An antibody Fv against the chloroplast ATP synthase epsilon chain

The starting design is an antibody Fv that sits against the strands and adjoining loops of the chloroplastic ATP synthase epsilon chain from Pentapetalae. All structures and outcomes here are computed rather than measured, so real binding may differ.

Target: MTLLKLCVLTPNQIVWDSEVEQIILSTSSGQIGILPNHIPIATALNIGILRLNSNGQWFSIALMGGVARIANNAITILVKDAKVR

Starting design: VH: EVQLVQSGAEVKKPGASVKVSCKASGYSIIFYGMHWVRQAPGQGLEWIGGIIPAVSKTYYRRKFQGRVTMTADTSTSTVYMELSSLRSEDTAVYYCARLGPILSPDPDYFDYWGQGTLVTVSS VL: DVQVTQSPSSLSASVGDRVTITCRSSQSVKPGSRLNSLSWYLHKPGKAPQLLIYDISNRASGVPDRFSGSGSGTDFTLTISSLQPEDFATYYCLQQRNFLYTFGQGTKVEIK

In silico complex, binder last:
């Protein structure tokens, strides 16, 4: 099974760094569902919620201000602030 | 194909300000940092500061705090460094340098550099 | 602030010589640290600096394999295994800690 590599960063902190099964990124402009082999995208974030599925379990991370980049089954997010819920 | 092209040489009087530009091409500046390094005549390299445009975060060496401002304009892919209250000691070649990889938990480095801008401060 | 000291300040060597430059930092560095990293740069007069080594020991793209980096703790080394005429330059180590950056004072390599 192909997994997604998720990395969520602030400038001075690694907030999340693991392989996950699925990601849903919800922003003010819409919702993006990400599965393995998603096409490359890059997007600015203002306020968003990242939902991730790891071992069948959903987690949420609130995101404030930054960018997300998706390529090669890797999702990297750099934001001003992030909070795991 | 990454290029950093800086503005031209400047001659300034003590007490003035200088604003040096660094225009990036071949990549999007929101995925990297941009830092500034100078070399005064007969001296080594000296880091001044940097900016992470995506999160509007700046870092300055203590000795420049209060005299330096770094900004980015993503629509023109250009980063600026402004140094105020110039002194003769500020005569140097100023380089911009791209910091990467900031979208990664990996260690960073300066992989691409501008051609340099000579700033001369003289009466 | 981190203090970074290079040794020697300058050296002369012949083409083909093995050259070793050392860098000592006031703060320990381990491989793979996002917030505490060490890299090496080459700088020739009239040209922009050039990345040689990142994360202590990794050669940057396009850098010849005669350049190598090593070290641990507070002591780091750049080695040129067989000096070439184009290696005439000043070499700098750079340490980052919490996105603050400190260059060593530089080592000038002159070829006889």
């Amino acid at each position: 099974m192909t997994l997604l590599k998720l990395c969520v960063l602030t400038p001075n902190q690694i907030v999340w760094d693991s392989e996950v099964e699925q990601i849903i990124l919800s922003t003010s402009s819409g919702q993006i569902g990400i599965l393995p082999n998603h096409i490359p995208i890059a997007t600015a974030l203002n306020i968003g919620i990242l939902r991730l599925n790891s071992n069948g379990q959903w987690f949420s991370i609130a995101l404030m201000g930054g960018v997300a980049r998706i390529a090669n089954n890797a999702i990297t997010i750099l934001v001003k602030d992030a909070k795991v819920r | 194909e990454v290029q950093l092209v800086q503005s031209g040489a400047e001659v300034k009087k003590p007490g003035a300000s200088v604003k040096v530009s660094c225009k990036a091409s071949g990549y999007s500046i929101i995925f990297y940092g941009m830092h500034w390094v100078r070399q005064a005549p007969g001296q080594g390299l000296e880091w001044i500061g940097g900016i992470i445009p995506a999160v509007s975060k700046t870092y300055y060496r203590r000795k420049f705090q209060g005299r330096v401002t770094m900004t980015a304009d993503t629509s023109t892919s250009t980063v600026y460094m402004e140094l105020s209250s110039l002194r003769s000691e500020d005569t140097a070649v100023y380089y911009c340098a791209r910091l990467g990889p900031i979208l990664s938990p990996d260690p960073d480095y300066f992989d691409y550099w501008g051609q340099g801008t000579l700033v001369t401060v003289s009466s | 602030d981190v203090q970074v000291t290079q040794s020697p300040s300058s050296l002369s060597a012949s083409v083909g010589d093995r050259v070793t430059i050392t860098c000592r930092s006031s703060q320990s560095v381990k491989p793979g640290s996002r917030l505490n990293s060490l890299s090496w740069y080459l700088h020739k007069p009239g040209k922009a600096p050039q990345l040689l080594i990142y994360d202590i020991s990794n050669r940057a793209s396009g850098v010849p394999d005669r350049f190598s980096g090593s070290g641990s703790g507070t002591d780091f080394t750049l080695t040129i295994s067989s000096l070439q005429p184009e290696d005439f330059a000043t070499y700098y180590c750079l340490q980052q800690r919490n996105f603050l950056y400190t260059f060593g004072q530089g080592t000038k390599v002159e070829i006889k």

Numbering is sequential along each chain. Binder residues carry VH or VL; all others are the target's.

VH I30, VH F31, VH A54 and VH L103 gather around V67, while VH V55, VH I102 and VH L103 meet L78. VH P105 rests on C7, and VH Y59 hydrogen-bonds to N12. VL R34, VL L35 and VL F99 touch L9, N12 and P11, respectively. Each variant is made from, and compared with, the best design so far, called the incumbent.

Problem. Do VH S104→Y and VH P105→L together push predicted affinity up or down?

Solution. Down, sharply. In the incumbent's CDR-H3, the serine grazes L9 and T76 and the proline contacts C7. The variant cannot be placed reliably. Added bulk or an altered loop shape could be responsible.

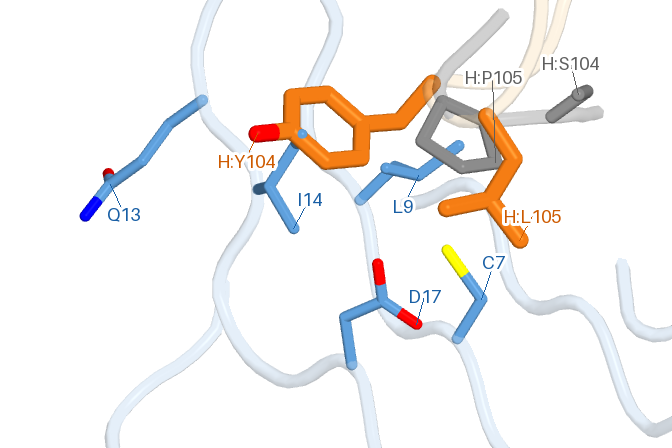
VH S104→Y and VH P105→L on the earlier pose near C7, L9 and I14, with old side chains gray, new ones orange and target residues blue. Here and below, any dashes link polar atoms that lie close in one sampled model; some don't hold up in repeat predictions, and the text doesn't count them.

Problem. What does VH F110→L do to predicted affinity?

Solution. It lowers it. Neither side chain holds a target contact, yet the pose shifts. VH F31 gains T43, but VH Y59 loses its bond to N12 and VH P105 leaves C7. The phenylalanine may support CDR-H3 from within.

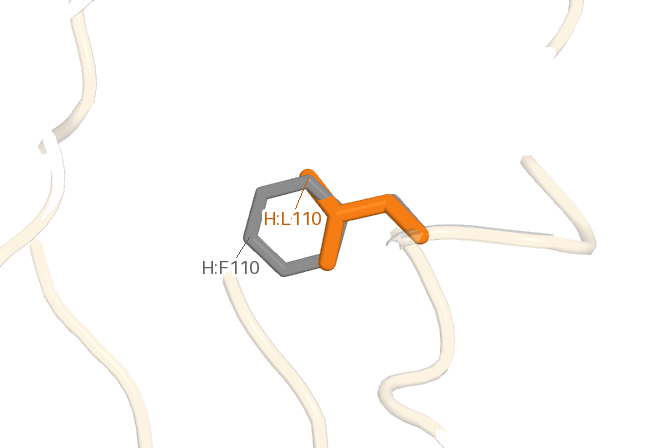
VH F110→L, with the old binder on the new pose and no target residue nearby.

Problem. What would you expect VL R34→F to do to binding, if anything?

Solution. Probably weaken it greatly, the prediction says. This CDR-L1 arginine lies against L9, and with phenylalanine no dependable pose emerges. A rigid ring may be a poor substitute for a flexible, charged chain, even beside leucine.

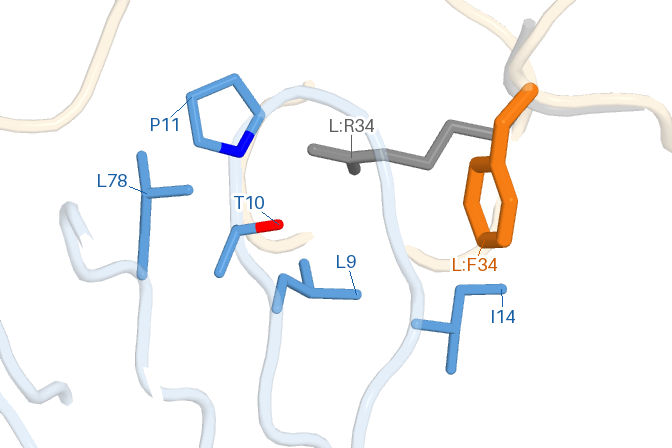
VL R34→F on the earlier pose, near L9, T10 and P11.

Problem. Do VL R34→L and VL L35→F hurt predicted binding?

Solution. Yes, badly. The original residues meet L9 and N12, whereas the variant's placement is uncertain. Losing arginine again may matter, though the substitutions cannot be separated.

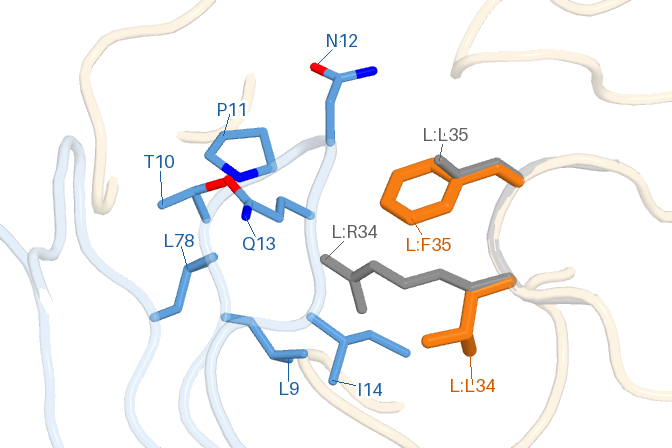
VL R34→L and VL L35→F on the earlier pose, near L9, N12 and I14.

Problem. In your opinion, does VH S104→D move modelled affinity up or down?

Solution. Down. Aspartate gives up serine's light touch on L9 and T76. Despite gains at P11 and A68, the binder also loses contacts with C7, L9 and N12. A charge may be unwelcome beside hydrophobic L9.

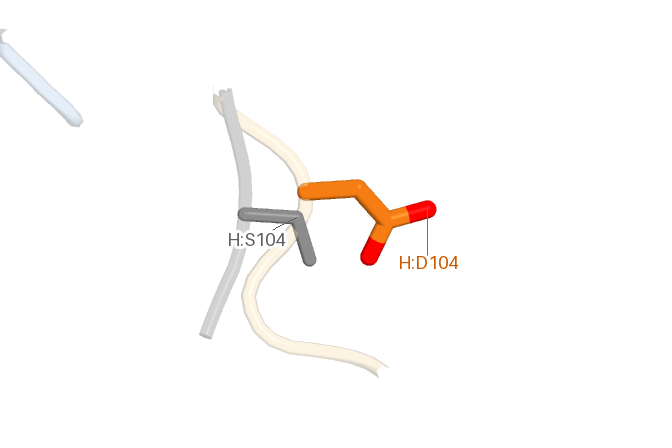
VH S104→D, with the old binder on the new pose and no target residue nearby.

Problem. What do VH V55→T and VL F99→Y do to predicted affinity?

Solution. They lower it steeply. Valine nestles against L78, V79 and K80, and phenylalanine against P11; the variant has no convincing pose. Each substitution brings a hydroxyl to a largely nonpolar contact, so either could be costly.

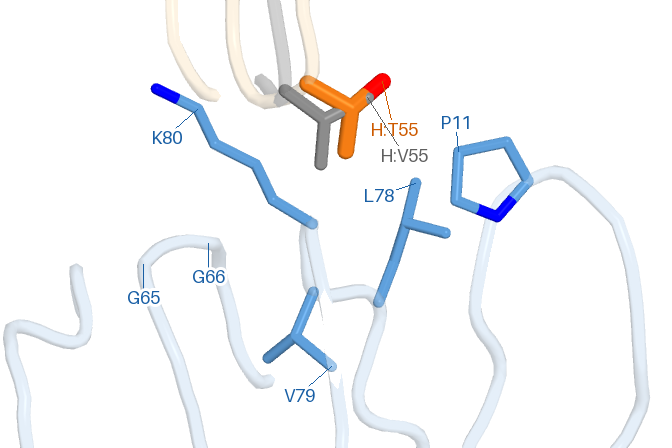
VH V55→T near L78, V79 and K80.

Problem. How would you expect VH F31→L and VH I52→W to affect binding?

Solution. They are predicted to weaken it greatly. The phenylalanine covers A42, V67 and R69, while the isoleucine brushes P11 and L78. The variant finds no reliable placement, perhaps because leucine covers less or tryptophan crowds the interface.

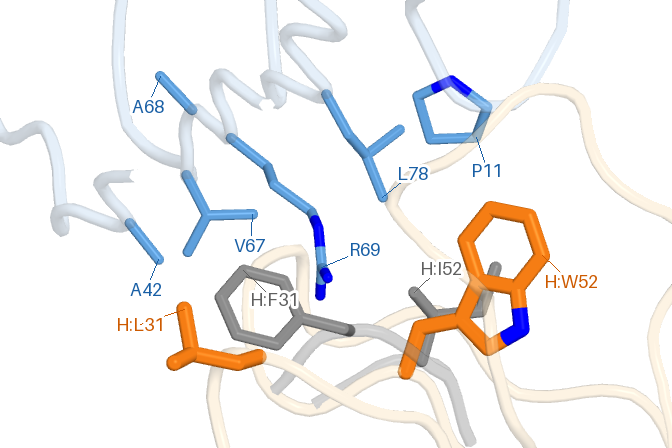
VH F31→L and VH I52→W near P11, A42, V67, R69 and L78.

Problem. Do VH S56→D and VH S104→F hurt modelled binding?

Solution. Yes, severely. VH S56 has no lasting target contact, and VH S104 only skims L9 and T76. The variant's pose is too uncertain to interpret, so crowding by the ring is only a guess.

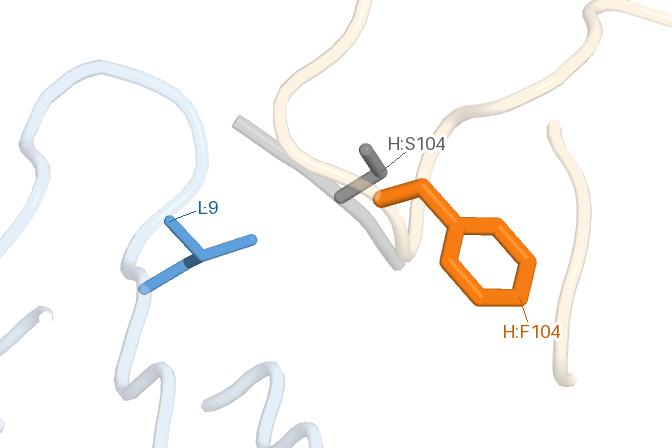
VH S104→F on the earlier pose, beside L9.

Problem. Do VH S56→D and VH D108→P push predicted affinity up or down?

Solution. Up. Neither position steadily touches the target before or after. Elsewhere, the VL N98 backbone gains a hydrogen bond to N12, while VH L103 leaves R69 and VL F99 leaves P11. Proline may restrain CDR-H3 in a useful shape. Both substitutions enter the incumbent.

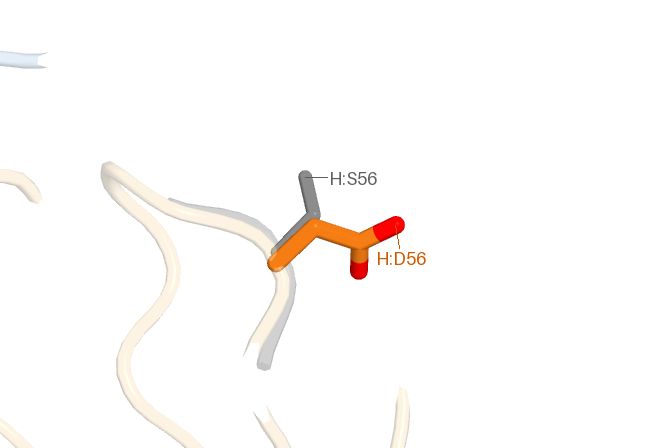
VH S56→D, with no target residue close enough to draw.

Problem. What does VH I102→P do to computed affinity?

Solution. It lowers it. Isoleucine lies against L78, whereas proline only grazes R69. VL gains contacts at T10 and P11 but loses its hold on N12. Proline may both remove useful hydrophobic surface and bend the loop.

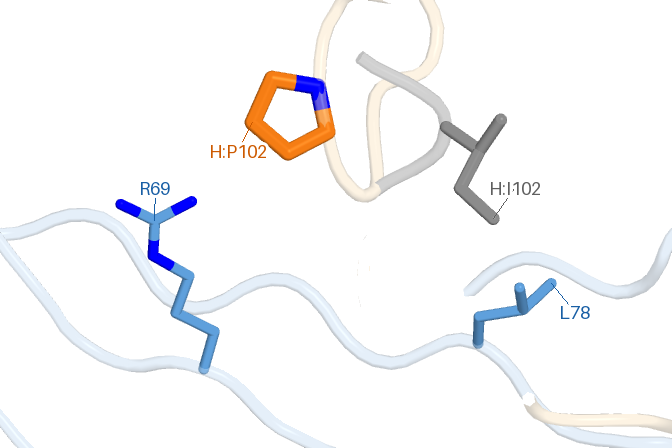
VH I102→P near R69 and L78.

Problem. What, if anything, would you expect VH P108→D to do to binding?

Solution. Probably weaken it, by the prediction. Neither residue engages the target, but the bond from VL N98 to N12 disappears as VL F99 regains P11. Because this reversal keeps VH D56, it shows that the proline itself contributes.

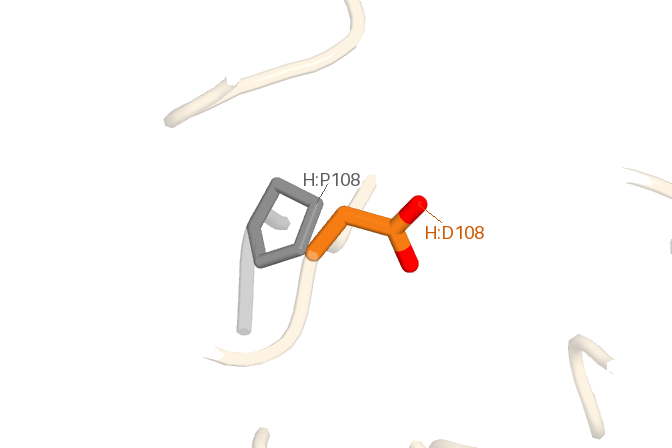
VH P108→D, with no target residue nearby.

Problem. Does VH S104→G hurt predicted binding?

Solution. Yes. Glycine still brushes T76 but no longer L9. Contacts form at T43, R69 and C7, yet VH I102 and VH L103 leave L78, and VH Y59 loses its N12 bond. Glycine may make the loop too flexible.

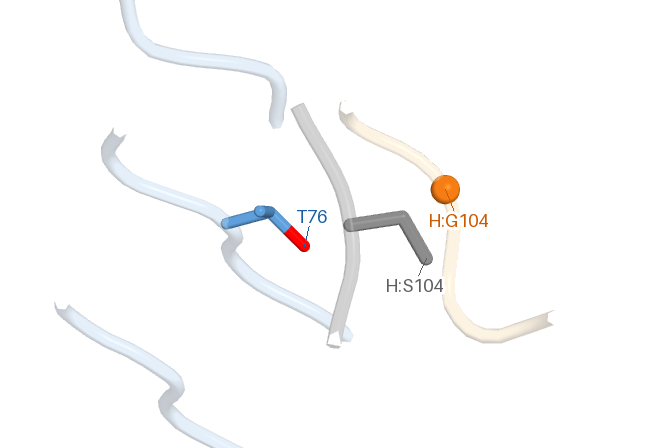
VH S104→G beside T76, with the old binder on the new pose.

Problem. Would you say VH S104→F and VH Y109→N send modelled affinity up or down?

Solution. Far down. Phenylalanine leans on R69 instead of L9 and T76, and VH position 109 still has no steady target contact. Contacts with N12, L78 and C7 are lost elsewhere. The ring may displace CDR-H3, but neither substitution is tested alone.

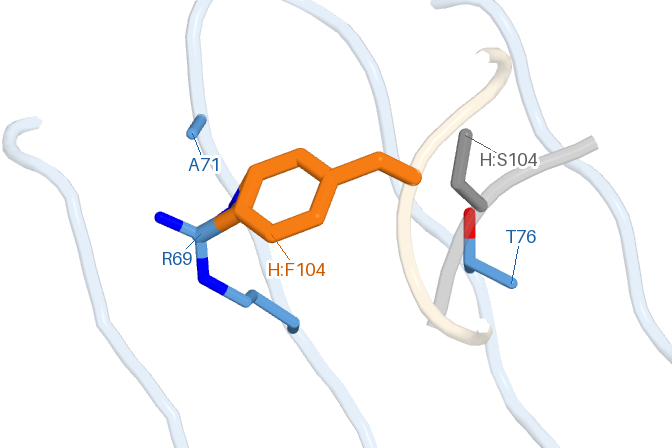
VH S104→F near R69, A71 and T76, with the old binder on the new pose.

Problem. What does VH I52→L do to predicted affinity?

Solution. It raises it. Both isomers only graze L78, so the different branching may act through neighbors. VH Y59 switches its hydrogen bond from N12 to the P11 backbone, the VH L103 backbone bonds to R69, and VH F31 gains T43, although VH I102 and VH L103 leave L78. The incumbent now includes VH L52.

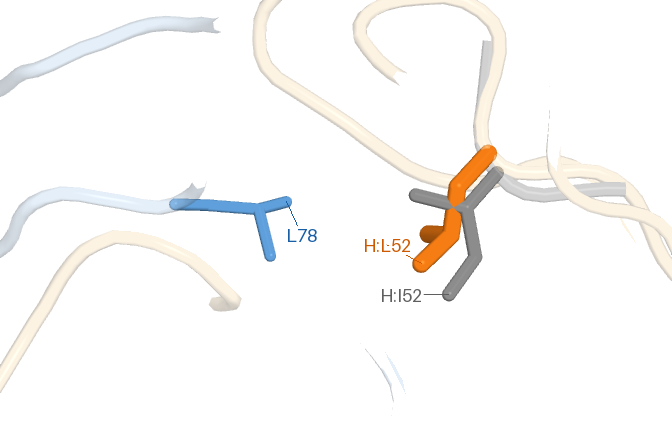
VH I52→L beside L78.

Problem. What would you expect VH V55→N to do to binding strength?

Solution. A large loss is predicted. Valine fits among P11, L78, V79 and K80, and with asparagine no trustworthy pose appears. As the threonine variant also suggests, this patch seems to prefer a nonpolar side chain.

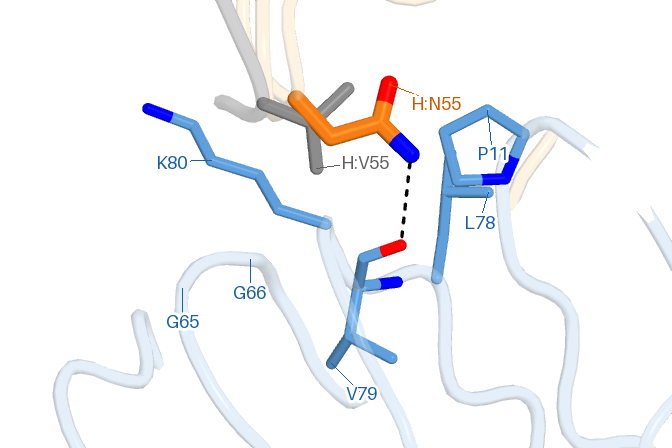
VH V55→N near P11, L78, V79 and K80.

Problem. Does VL Y101→P hurt predicted binding?

Solution. No, it helps. Neither residue keeps a target contact, but VL F99 gains L9 and VH L52 gains P11, while VH Y59 loses its bond to P11. Proline may reshape CDR-L3 to improve nonpolar packing. This variant becomes the incumbent.

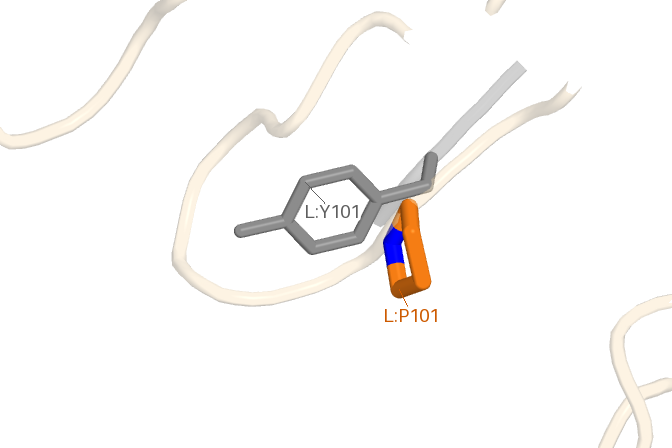
VL Y101→P, with no target residue nearby.

Problem. Does VL N98→G push predicted affinity up or down?

Solution. Neither direction, it seems. Asparagine's faint contact with P11 and N12 vanishes. New hydrogen bonds to the P11 backbone and T76 may offset packing lost at P11, I14 and L9. The incumbent stays.

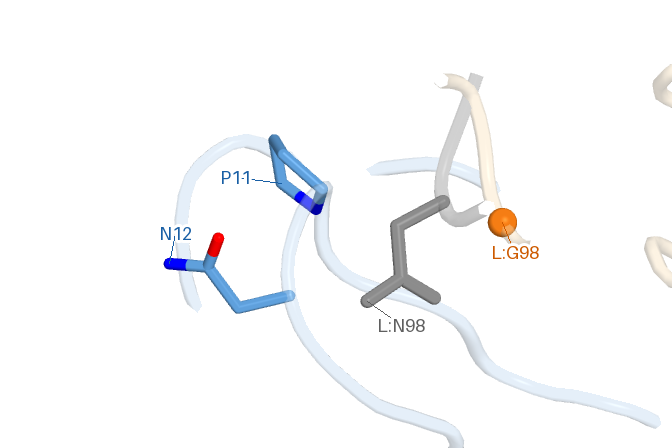
VL N98→G near P11 and N12.

The best design overall carries VH I52→L, VH S56→D, VH D108→P and VL Y101→P. It is predicted to bind far better than the start, with a confidently modelled interface.

Final design: VH: EVQLVQSGAEVKKPGASVKVSCKASGYSIIFYGMHWVRQAPGQGLEWIGGILPAVDKTYYRRKFQGRVTMTADTSTSTVYMELSSLRSEDTAVYYCARLGPILSPDPPYFDYWGQGTLVTVSS VL: DVQVTQSPSSLSASVGDRVTITCRSSQSVKPGSRLNSLSWYLHKPGKAPQLLIYDISNRASGVPDRFSGSGSGTDFTLTISSLQPEDFATYYCLQQRNFLPTFGQGTKVEIK

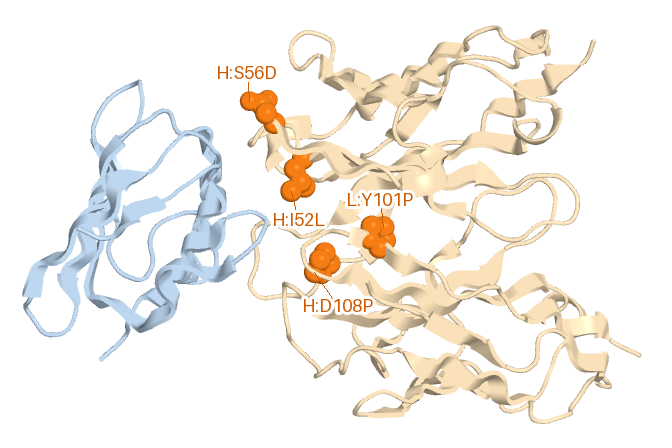
The final complex, with the target pale blue, the binder pale orange and substituted side chains as orange spheres.

The predictions favor a largely hydrophobic cover over the target's strands. VH I30, VH F31, VH A54 and VH L103 surround V67, and nonpolar VH V55 meets L78, V79 and K80. VH L52 and VL F99 cover P11, and VL L35 rests on I14. Polar contacts complete the fit: VL R34 hydrogen-bonds to T76, and VH D56 forms a salt bridge with K80, although its own benefit is never isolated.

They also favor serine at VH 104, isoleucine over proline at VH 102, and prolines at VH 108 and VL 101, which probably shape the loops without touching the target. Avoid polar replacements at VH 55, hydrophobic replacements for VL R34, leucine at VH 110, and glycine or aspartate at VH 104. Aromatic rings at VH 104 look unfavorable too, though they are tested only alongside other substitutions.